# Mutating a nanobody against a UPF0033 domain protein

The target is a UPF0033 domain-containing protein from unclassified Candidatus Rokubacteria, and the sequence used may be just one domain of it. All structures and binding effects described here are computed, and none has been measured.

Target: MDSPHQVLDCRDELCPGPVIKVAKTLKTLGLNQVLEVHATDPGVVPDMEALAKQTGQQILEVVQEPDRTRILIRRLR

Starting nanobody: QVQLQESGGGLVQAGGSLRLSCAASGSSLDDDDMGWYRQAPGKQREFVAISIWILAIDAGSVKGRFTISRDNAKNTVYLQMNSLEPEDTAVYYCNVDVDDIEYWGQGTQVTVSA

A model of the two together, with the target as the first chain:
């Protein structure tokens, strides 16, 4: 099971807030560590996809739940 | 401390282009977020673009037309604005966040005529 190394709460935040938090947090993770992001703004999913593409990270999972979206991102570099 | 100097604003016809510059002085900002916001008369200030880490993200309202870039050797962030529309008319502000302290420039006016 892939447990996240860290959970980051971005619920009720709009762009660019979640992008800023995720970028700062990913810089502190070690390689292959996983960040779990919690968000409510539907725009966060495409933002995280763009972030992962631009920074070379891997989105492991996007899980839609009734009250939030969970996005798991693995730091690759 | 940190000082921000914006330049490059002006009057342009719809469909034209402008390049804004924001030079920072007082410290190196390689790891800090730098960004552009804008405020039209009677409206709240709105996010335009941010450069953080190796990442560049722009707002949905300008996506595909504006490009943020950064020259860390010159401690400068740029905003290339293409396909300008009258609705882009606003004062454009540069900002930077250094150790959770936000610094703002005085703004540069961009006016897009029909």
């Amino acid at each position: 099971m892939d447990s996240p190394h860290q959970v980051l709460d971005c619920r009720d935040e709009l762009c660019p807030g979640p992008v800023i938090k995720v970028a700062k947090t990913l810089k502190t993770l070690g390689l292959n560590q996983v960040l779990e992001v919690h968000a409510t703004d539907p725009g966060v999913v495409p933002d995280m996809e763009a972030l992962a593409k631009q920074t070379g990270q891997q989105i492991l999972e996007v899980v839609q739940e009734p009250d939030r979206t969970r996005i798991l991102i693995r730091r690759l570099r | 401390q940190v000082q921000l100097q914006e330049s490059g604003g002006g009057l342009v016809q719809a469909g034209g282009s402008l390049r804004l510059s924001c030079a920072a002085s007082g410290s190196s900002l390689d790891d800090d977020d730098m960004g552009w916001y804008r405020q039209a008369p009677g409206k709240q200030r709105e996010f335009v673009a941010i450069s953080i880490w190796i990442l560049a993200i722009d707002a949905g309202s300008v996506k595909g037309r504006f490009t943020i870039s950064r020259d860390n050797a010159k401690n400068t962030v740029y905003l290339q604005m293409n396909s300008l529309e009258p609705e882009d008319t606003a004062v454009y502000y540069c900002n930077v966040d250094v150790d959770d302290i936000e610094y703002w420039g005085q703004g540069t006016q961009v006016t897009v005529s029909a």

Residues are numbered sequentially along each chain, not by an antibody scheme.

The starting nanobody sits against two helical stretches of the target, mostly through CDR2. On one stretch, the binder's Ile50 and Ile52 share the target's Ile20, while Trp53 reaches Leu26 and Lys27. On the other, binder residues 53 to 56 meet the target's Leu51, Gln54 and Thr55. The framework's Phe47 rests on Cys15 and Pro16 in a target loop. This design is the first running best.

## Design 1: L55F

The binder's Leu55 lies against the target's Leu51, Gln54 and Thr55. With phenylalanine there, predicted binding is about the same, and the mutation is not kept. The ring trades Thr55 for Val19 and Ala50. Elsewhere, the binder's Ile57 meets the target's Asp47 and its Asp97 pairs with Lys24, yet these added contacts bring no net benefit.

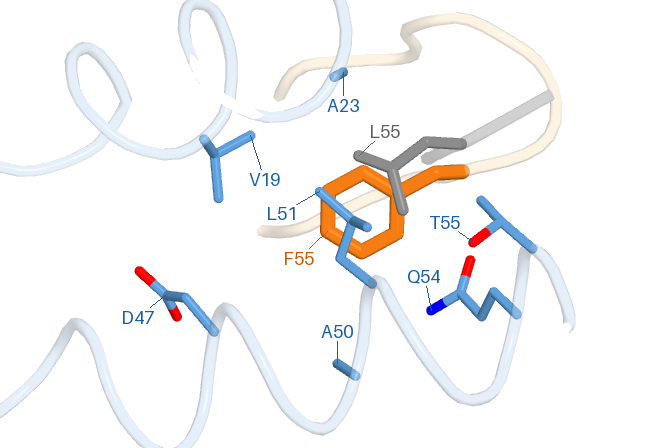
L55F near the target's Val19, Ala50, Leu51 and Gln54, with the old side chain gray, the new one orange and target residues blue. In every panel, a dashed line is a polar contact in that particular model; only those that persist from model to model count as bonds in the text.

## Design 2: I52A

Ile52 in CDR2 covers the target's Ile20, Ala23 and Lys24. Shortening it to alanine is expected to reduce affinity. The variant cannot be placed reliably on the target, perhaps because a methyl group is too small to cover this stretch of helix.

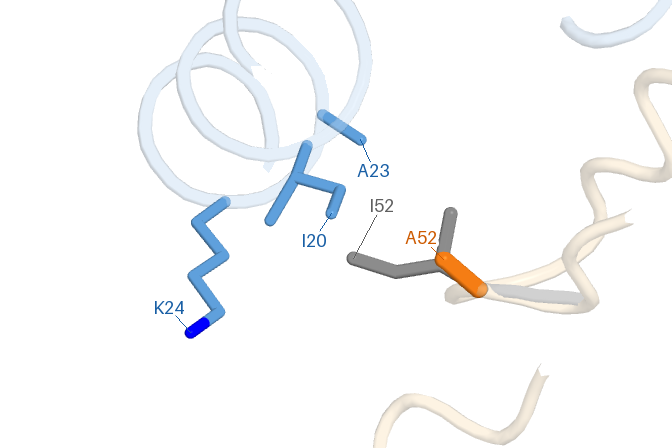
I52A with the target's Ile20, Ala23 and Lys24.

## Design 3: I50G

The binder's Ile50 touches only the target's Ile20. Glycine leaves predicted binding essentially unchanged and is not adopted. It makes no stable contact, and its neighbors adjust: Phe47 shifts from the target's Cys15 to Ile20, Ile52 leaves Ile20, Asp33 pairs with Lys27, and Trp53 reaches Arg75. These exchanges may offset the missing side chain.

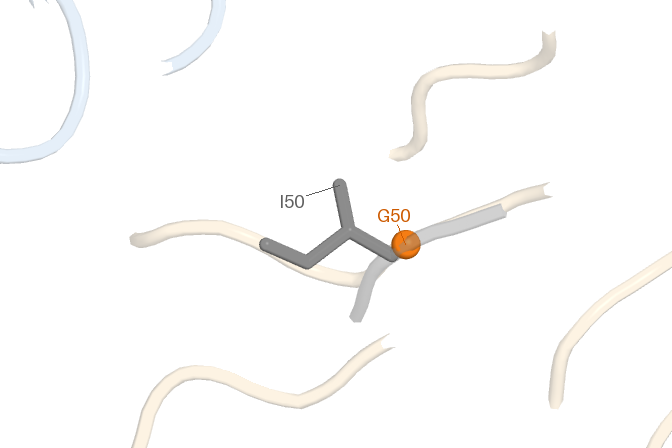
I50G, with the old binder laid onto the new pose and no target residue close enough to draw.

## Design 4: W53I

Trp53 in CDR2 spans the target's Leu26, Lys27 and Thr55. The isoleucine variant underperforms in silico. Its pose is uncertain, which suggests that hydrophobicity alone cannot replace a broad ring bridging both helical stretches.

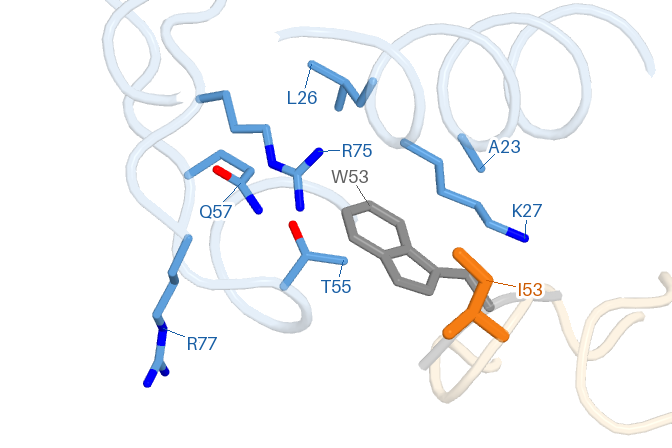
W53I laid onto the earlier design's pose, near the target's Leu26, Lys27 and Thr55.

## Design 5: A56P

The binder's Ala56 hydrogen-bonds through its backbone to the target's Gln54. Proline makes the design less likely to bind, by the model, and no dependable pose emerges. Proline restricts the backbone and lacks an amide hydrogen, either of which could disturb that bond.

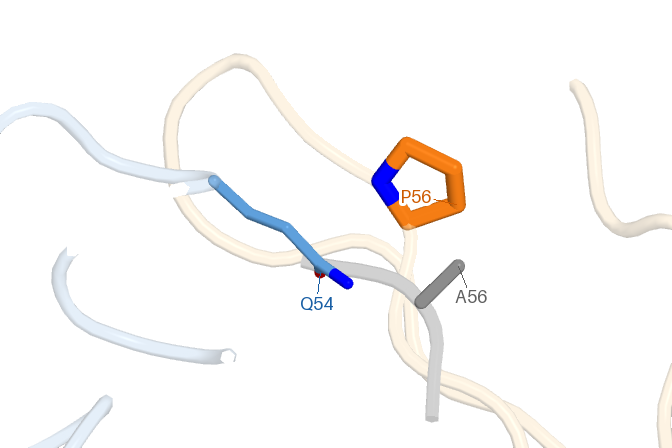
A56P beside the target's Gln54.

## Design 6: W53V and D97Q

Valine replaces the binder's Trp53, which lies on the target's Leu26, Lys27 and Thr55, and glutamine replaces Asp97 in CDR3, which only grazes Lys24. The result is a predicted loss, with no trustworthy pose. Removing the ring or the negative charge near a lysine could be responsible, and this design cannot separate them.

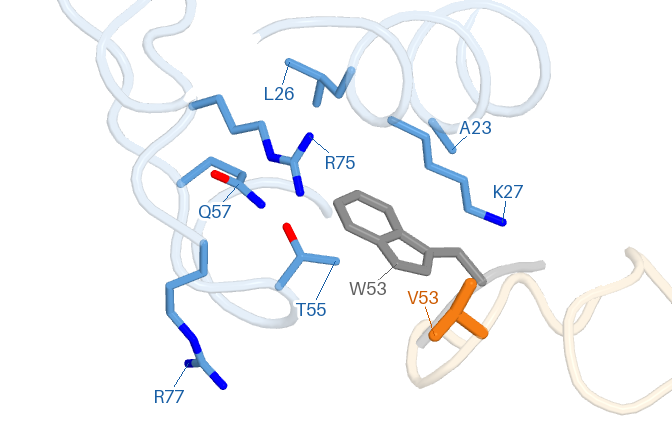
W53V near the target's Leu26, Lys27 and Thr55.

## Design 7: L55N and I57R

The binder's Leu55, on the target's Leu51, Gln54 and Thr55, becomes asparagine. Its Ile57, which brushes Val19, Ala50 and Gln54, becomes arginine. This design is expected to be a weaker binder, and its placement is unresolved. Two polar groups may be costly to bury on a largely nonpolar patch, though neither is tested alone.

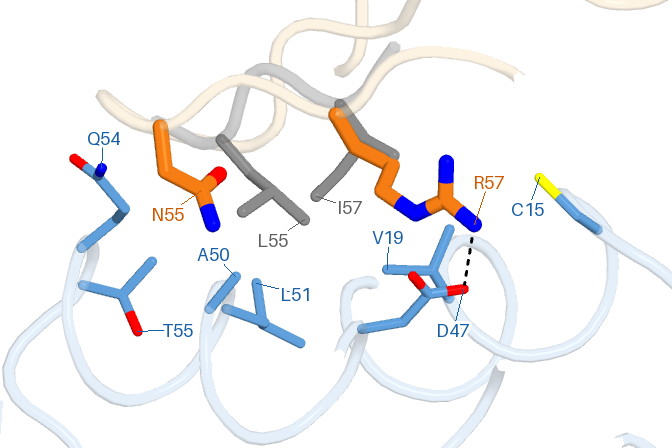
L55N and I57R near the target's Val19, Asp47, Ala50, Leu51 and Gln54.

## Design 8: I50V and I57L

In CDR2, Ile50 rests on the target's Ile20, while Ile57 only skims Val19, Ala50 and Gln54. Changing them to valine and leucine is expected to enhance affinity, and both mutations enter the running best. Val50 touches Pro16 as well as Ile20, Leu57 settles against Val19 and Asp47, and the binder's Asp33 also meets Ile20. The reshaped hydrophobic side chains probably fit more closely, but the credit belongs to the pair.

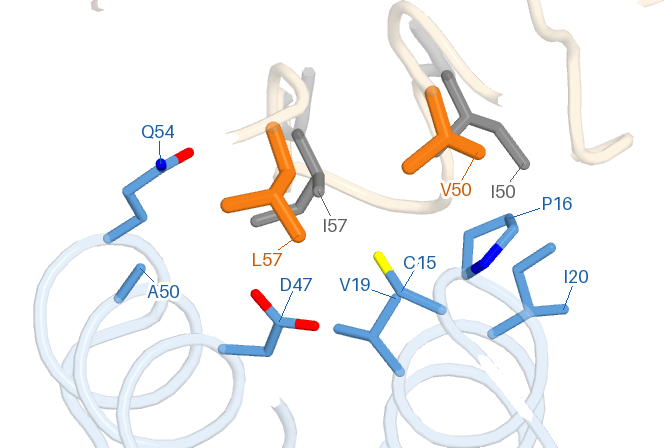
I50V and I57L with the target's Pro16, Val19, Ile20 and Asp47.

## Design 9: W53L

In the new running best, the binder's Trp53 contacts the target's Lys27, Thr55 and Arg75. Leucine brings a large predicted loss. No convincing pose is found, so this aliphatic side chain, too, seems unable to stand in for the flat indole ring.

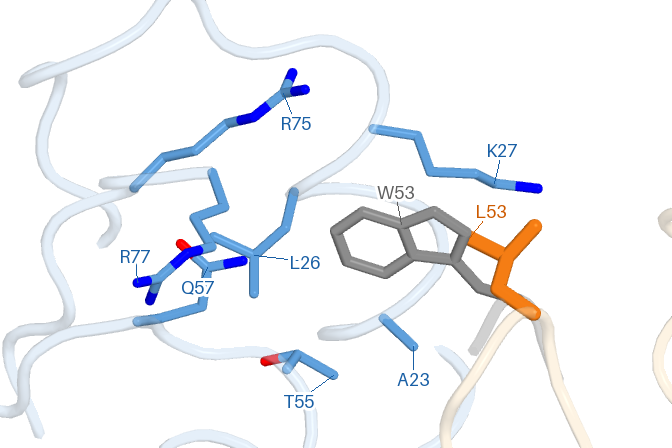
W53L near the target's Lys27, Thr55 and Arg75.

## Design 10: I54G

Ile54 in CDR2 leans on the target's Thr55. With glycine, the design outperforms the running best in silico and replaces it. Gly54 itself hardly reaches Gln54 and Thr55, but the binder's Trp53 adds Ala23 and Gln57, and its Leu55 adds Ala50. Less bulk and a freer backbone probably let these neighbors seat better.

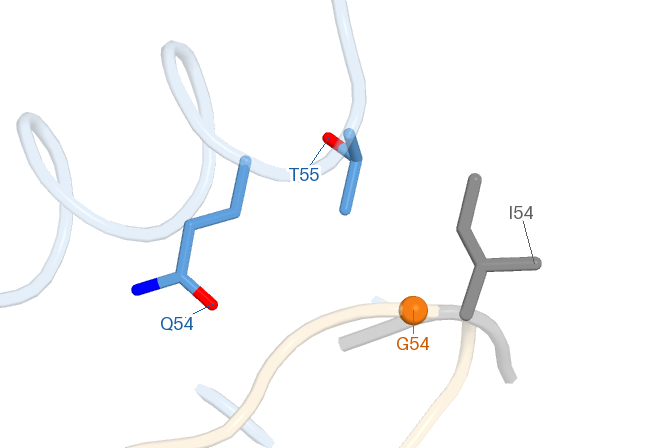
I54G beside the target's Gln54 and Thr55.

## Design 11: W53L and L55V

The binder's Trp53 now covers the target's Ala23, Leu26, Lys27, Thr55 and Gln57, while its Leu55 covers Val19, Ala50, Leu51 and Gln54. Shrinking them to leucine and valine is expected to reduce affinity. Leu53 touches only Ala23, Lys24 and Lys27, and Val55 only Leu51. The salt bridges from the binder's Asp33, Asp97 and Asp100 to Lys24 also vanish, suggesting that the disturbance spreads beyond CDR2.

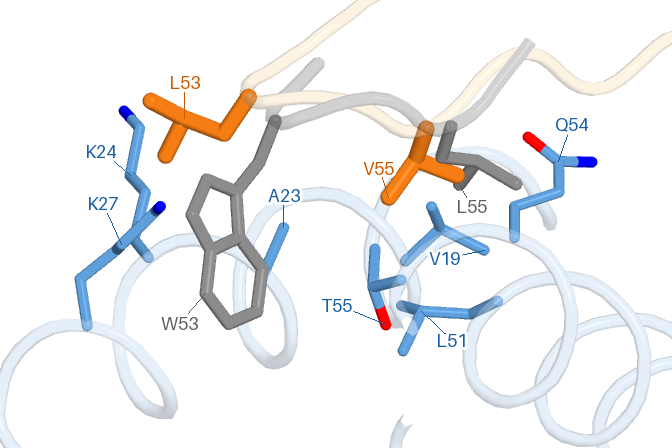
W53L and L55V with the target's Ala23, Lys24, Lys27 and Leu51.

## Design 12: A56D

Aspartate replaces the binder's Ala56, whose backbone bonds to the target's Gln54. By the model, this design is less likely to bind. Asp56 holds no lasting contact, Val50 loses the target's Ile20, Ile52 loses Ala23, and Asp33 switches from Lys24 to Lys27. Taken with the proline result, this suggests that the backbone bond depends on an unobtrusive residue here.

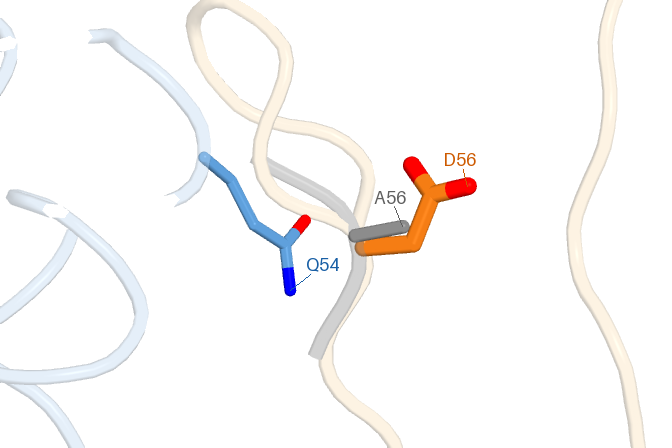
A56D beside the target's Gln54.

## Design 13: L55V

Here the binder's Leu55, lying on the target's Val19, Ala50, Leu51 and Gln54, becomes valine by itself. The design is expected to be a much weaker binder. Val55 keeps Leu51 and Gln54 but apparently is too short to reach Val19 and Ala50. The drop exceeds that of Design 11, which also carries W53L, so these effects do not simply add.

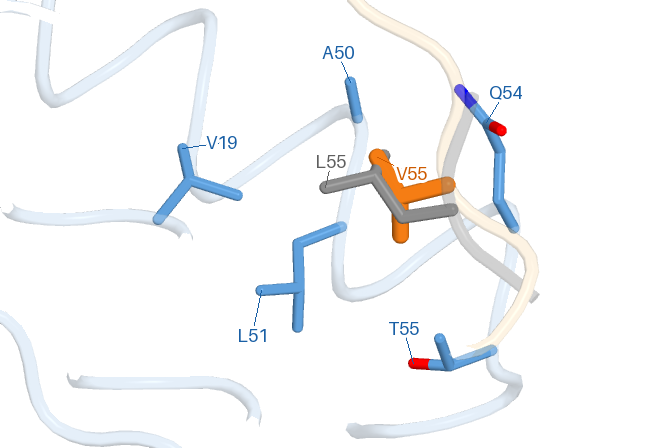
L55V with the target's Val19, Ala50, Leu51 and Gln54.

## Design 14: L55F

Phenylalanine is tried again, now that the binder's Leu55 touches the target's Val19, Ala50, Leu51 and Gln54. This time it gives a predicted loss. The ring meets the same residues, so the contacts do not explain the result. A mutation that was neutral in the starting design need not stay neutral once its neighbors change.

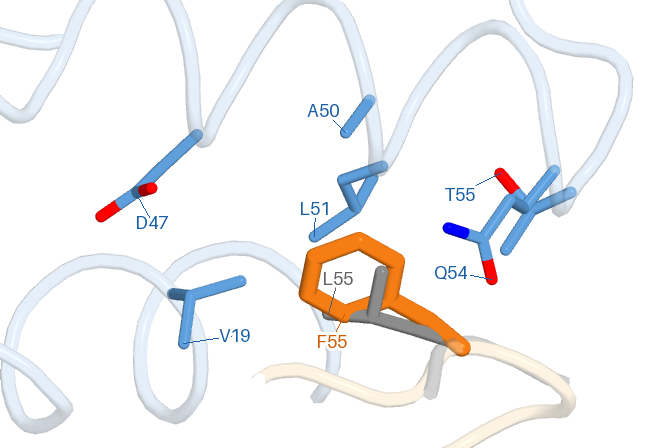
L55F with the target's Val19, Ala50, Leu51 and Gln54.

## Design 15: W53I and L55F

Isoleucine replaces the binder's Trp53, which stretches from the target's Ala23 to Thr55 and Gln57, and phenylalanine replaces Leu55 on the patch around Val19 and Leu51. The pair underperforms badly in silico. Phe55 retains leucine's partners, but Ile53 merely grazes Lys27. Since L55F alone costs less, losing the tryptophan likely accounts for the extra damage.

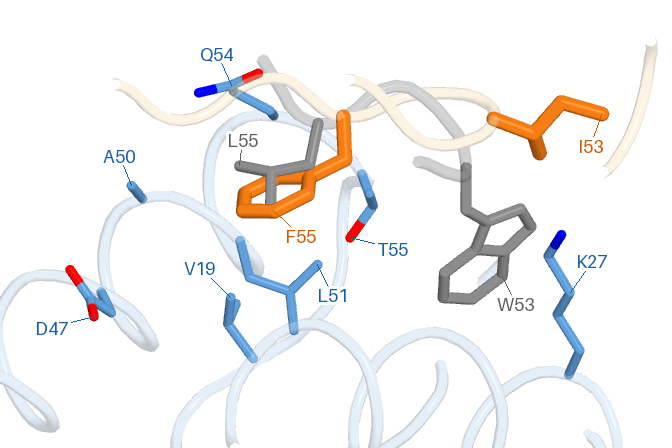
W53I and L55F near the target's Val19, Lys27, Leu51 and Thr55.

## Design 16: D33A

Asp33 in CDR1 forms a salt bridge with the target's Lys24. Alanine yields a predicted gain, and the mutation joins the running best. Ala33 lies against Ile20, while the binder's Ile52 loses touch with Lys24. That lysine still pairs with Asp97 and Asp100, so a third carboxylate may offer little, and a methyl group probably suits the nonpolar Ile20 better.

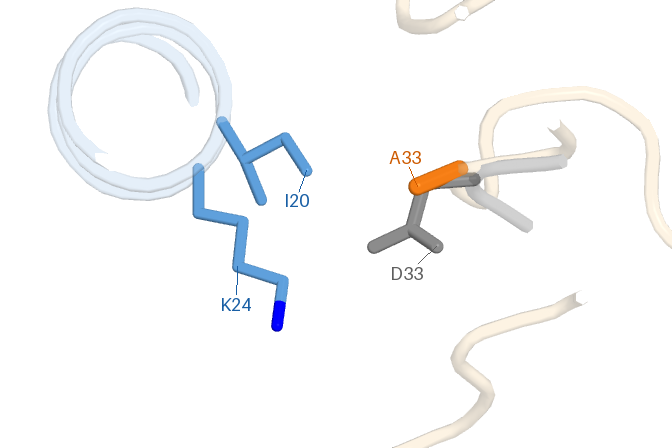
D33A with the target's Ile20 and Lys24.

## Design 17: L55V

With Ala33 in place, the binder's Leu55 contacts the target's Val19, Ala50 and Leu51. Valine is again expected to reduce affinity, though less sharply than in Design 13. It retains only Leu51, and the binder's Trp53 loses Gln57. Short reach remains the likely cause.

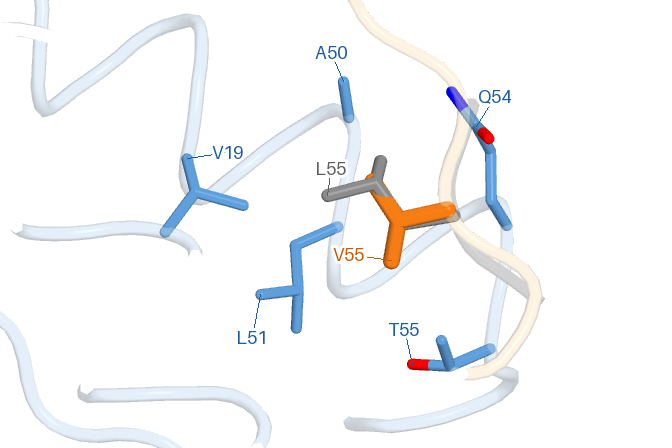
L55V near the target's Val19, Ala50 and Leu51.

## Design 18: L55G

Glycine strips the side chain from the binder's Leu55, which sits on the target's Val19, Ala50 and Leu51. The variant is less likely to bind, by the model. Gly55 only brushes Gln54 and Thr55, and the binder's Val50 loses Ile20. Unlike at position 54, removing the side chain here seems to leave an important hydrophobic patch uncovered.

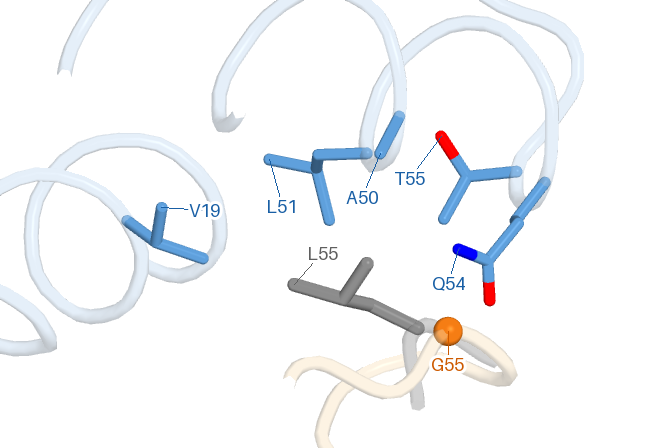
L55G near the target's Val19, Ala50, Leu51, Gln54 and Thr55.

## The resulting nanobody

The best design overall is Design 16, carrying D33A, I50V, I54G and I57L. It is expected to be a far stronger binder than the starting nanobody, and its interface is modelled with confidence.

Final nanobody: QVQLQESGGGLVQAGGSLRLSCAASGSSLDDDAMGWYRQAPGKQREFVAVSIWGLALDAGSVKGRFTISRDNAKNTVYLQMNSLEPEDTAVYYCNVDVDDIEYWGQGTQVTVSA

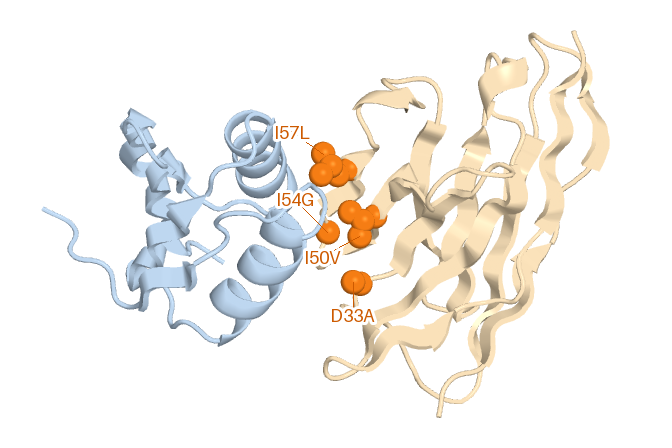
The whole final complex, with the target pale blue, the binder pale orange and the side chains that differ from the start shown as orange spheres.

## What this target wants from a binder

The predictions favor a hydrophobic CDR2 fitted to both helical stretches. Tryptophan at binder position 53 bridges them, from the target's Ala23, Leu26 and Lys27 to Thr55 and Gln57. Leucine at 55 covers Val19, Ala50 and Leu51, and isoleucine at 52 covers Ile20 and Ala23. Val50 and Leu57, favored as a pair, extend the packing toward the target's Pro16 and Asp47, with the framework's Phe47 on Cys15 and Pro16.

Small residues are preferred around this core: glycine at binder position 54, alanine at 56 with its backbone bond to the target's Gln54, and alanine at 33 against Ile20. The salt bridges come from CDR3, where Asp97 and Asp100 pair with the target's Lys24.

The predictions argue against aliphatic replacements for the binder's Trp53, shortening Ile52 or Leu55, proline or aspartate at 56, and making 55 and 57 polar together. Phenylalanine at 55 is at best neutral.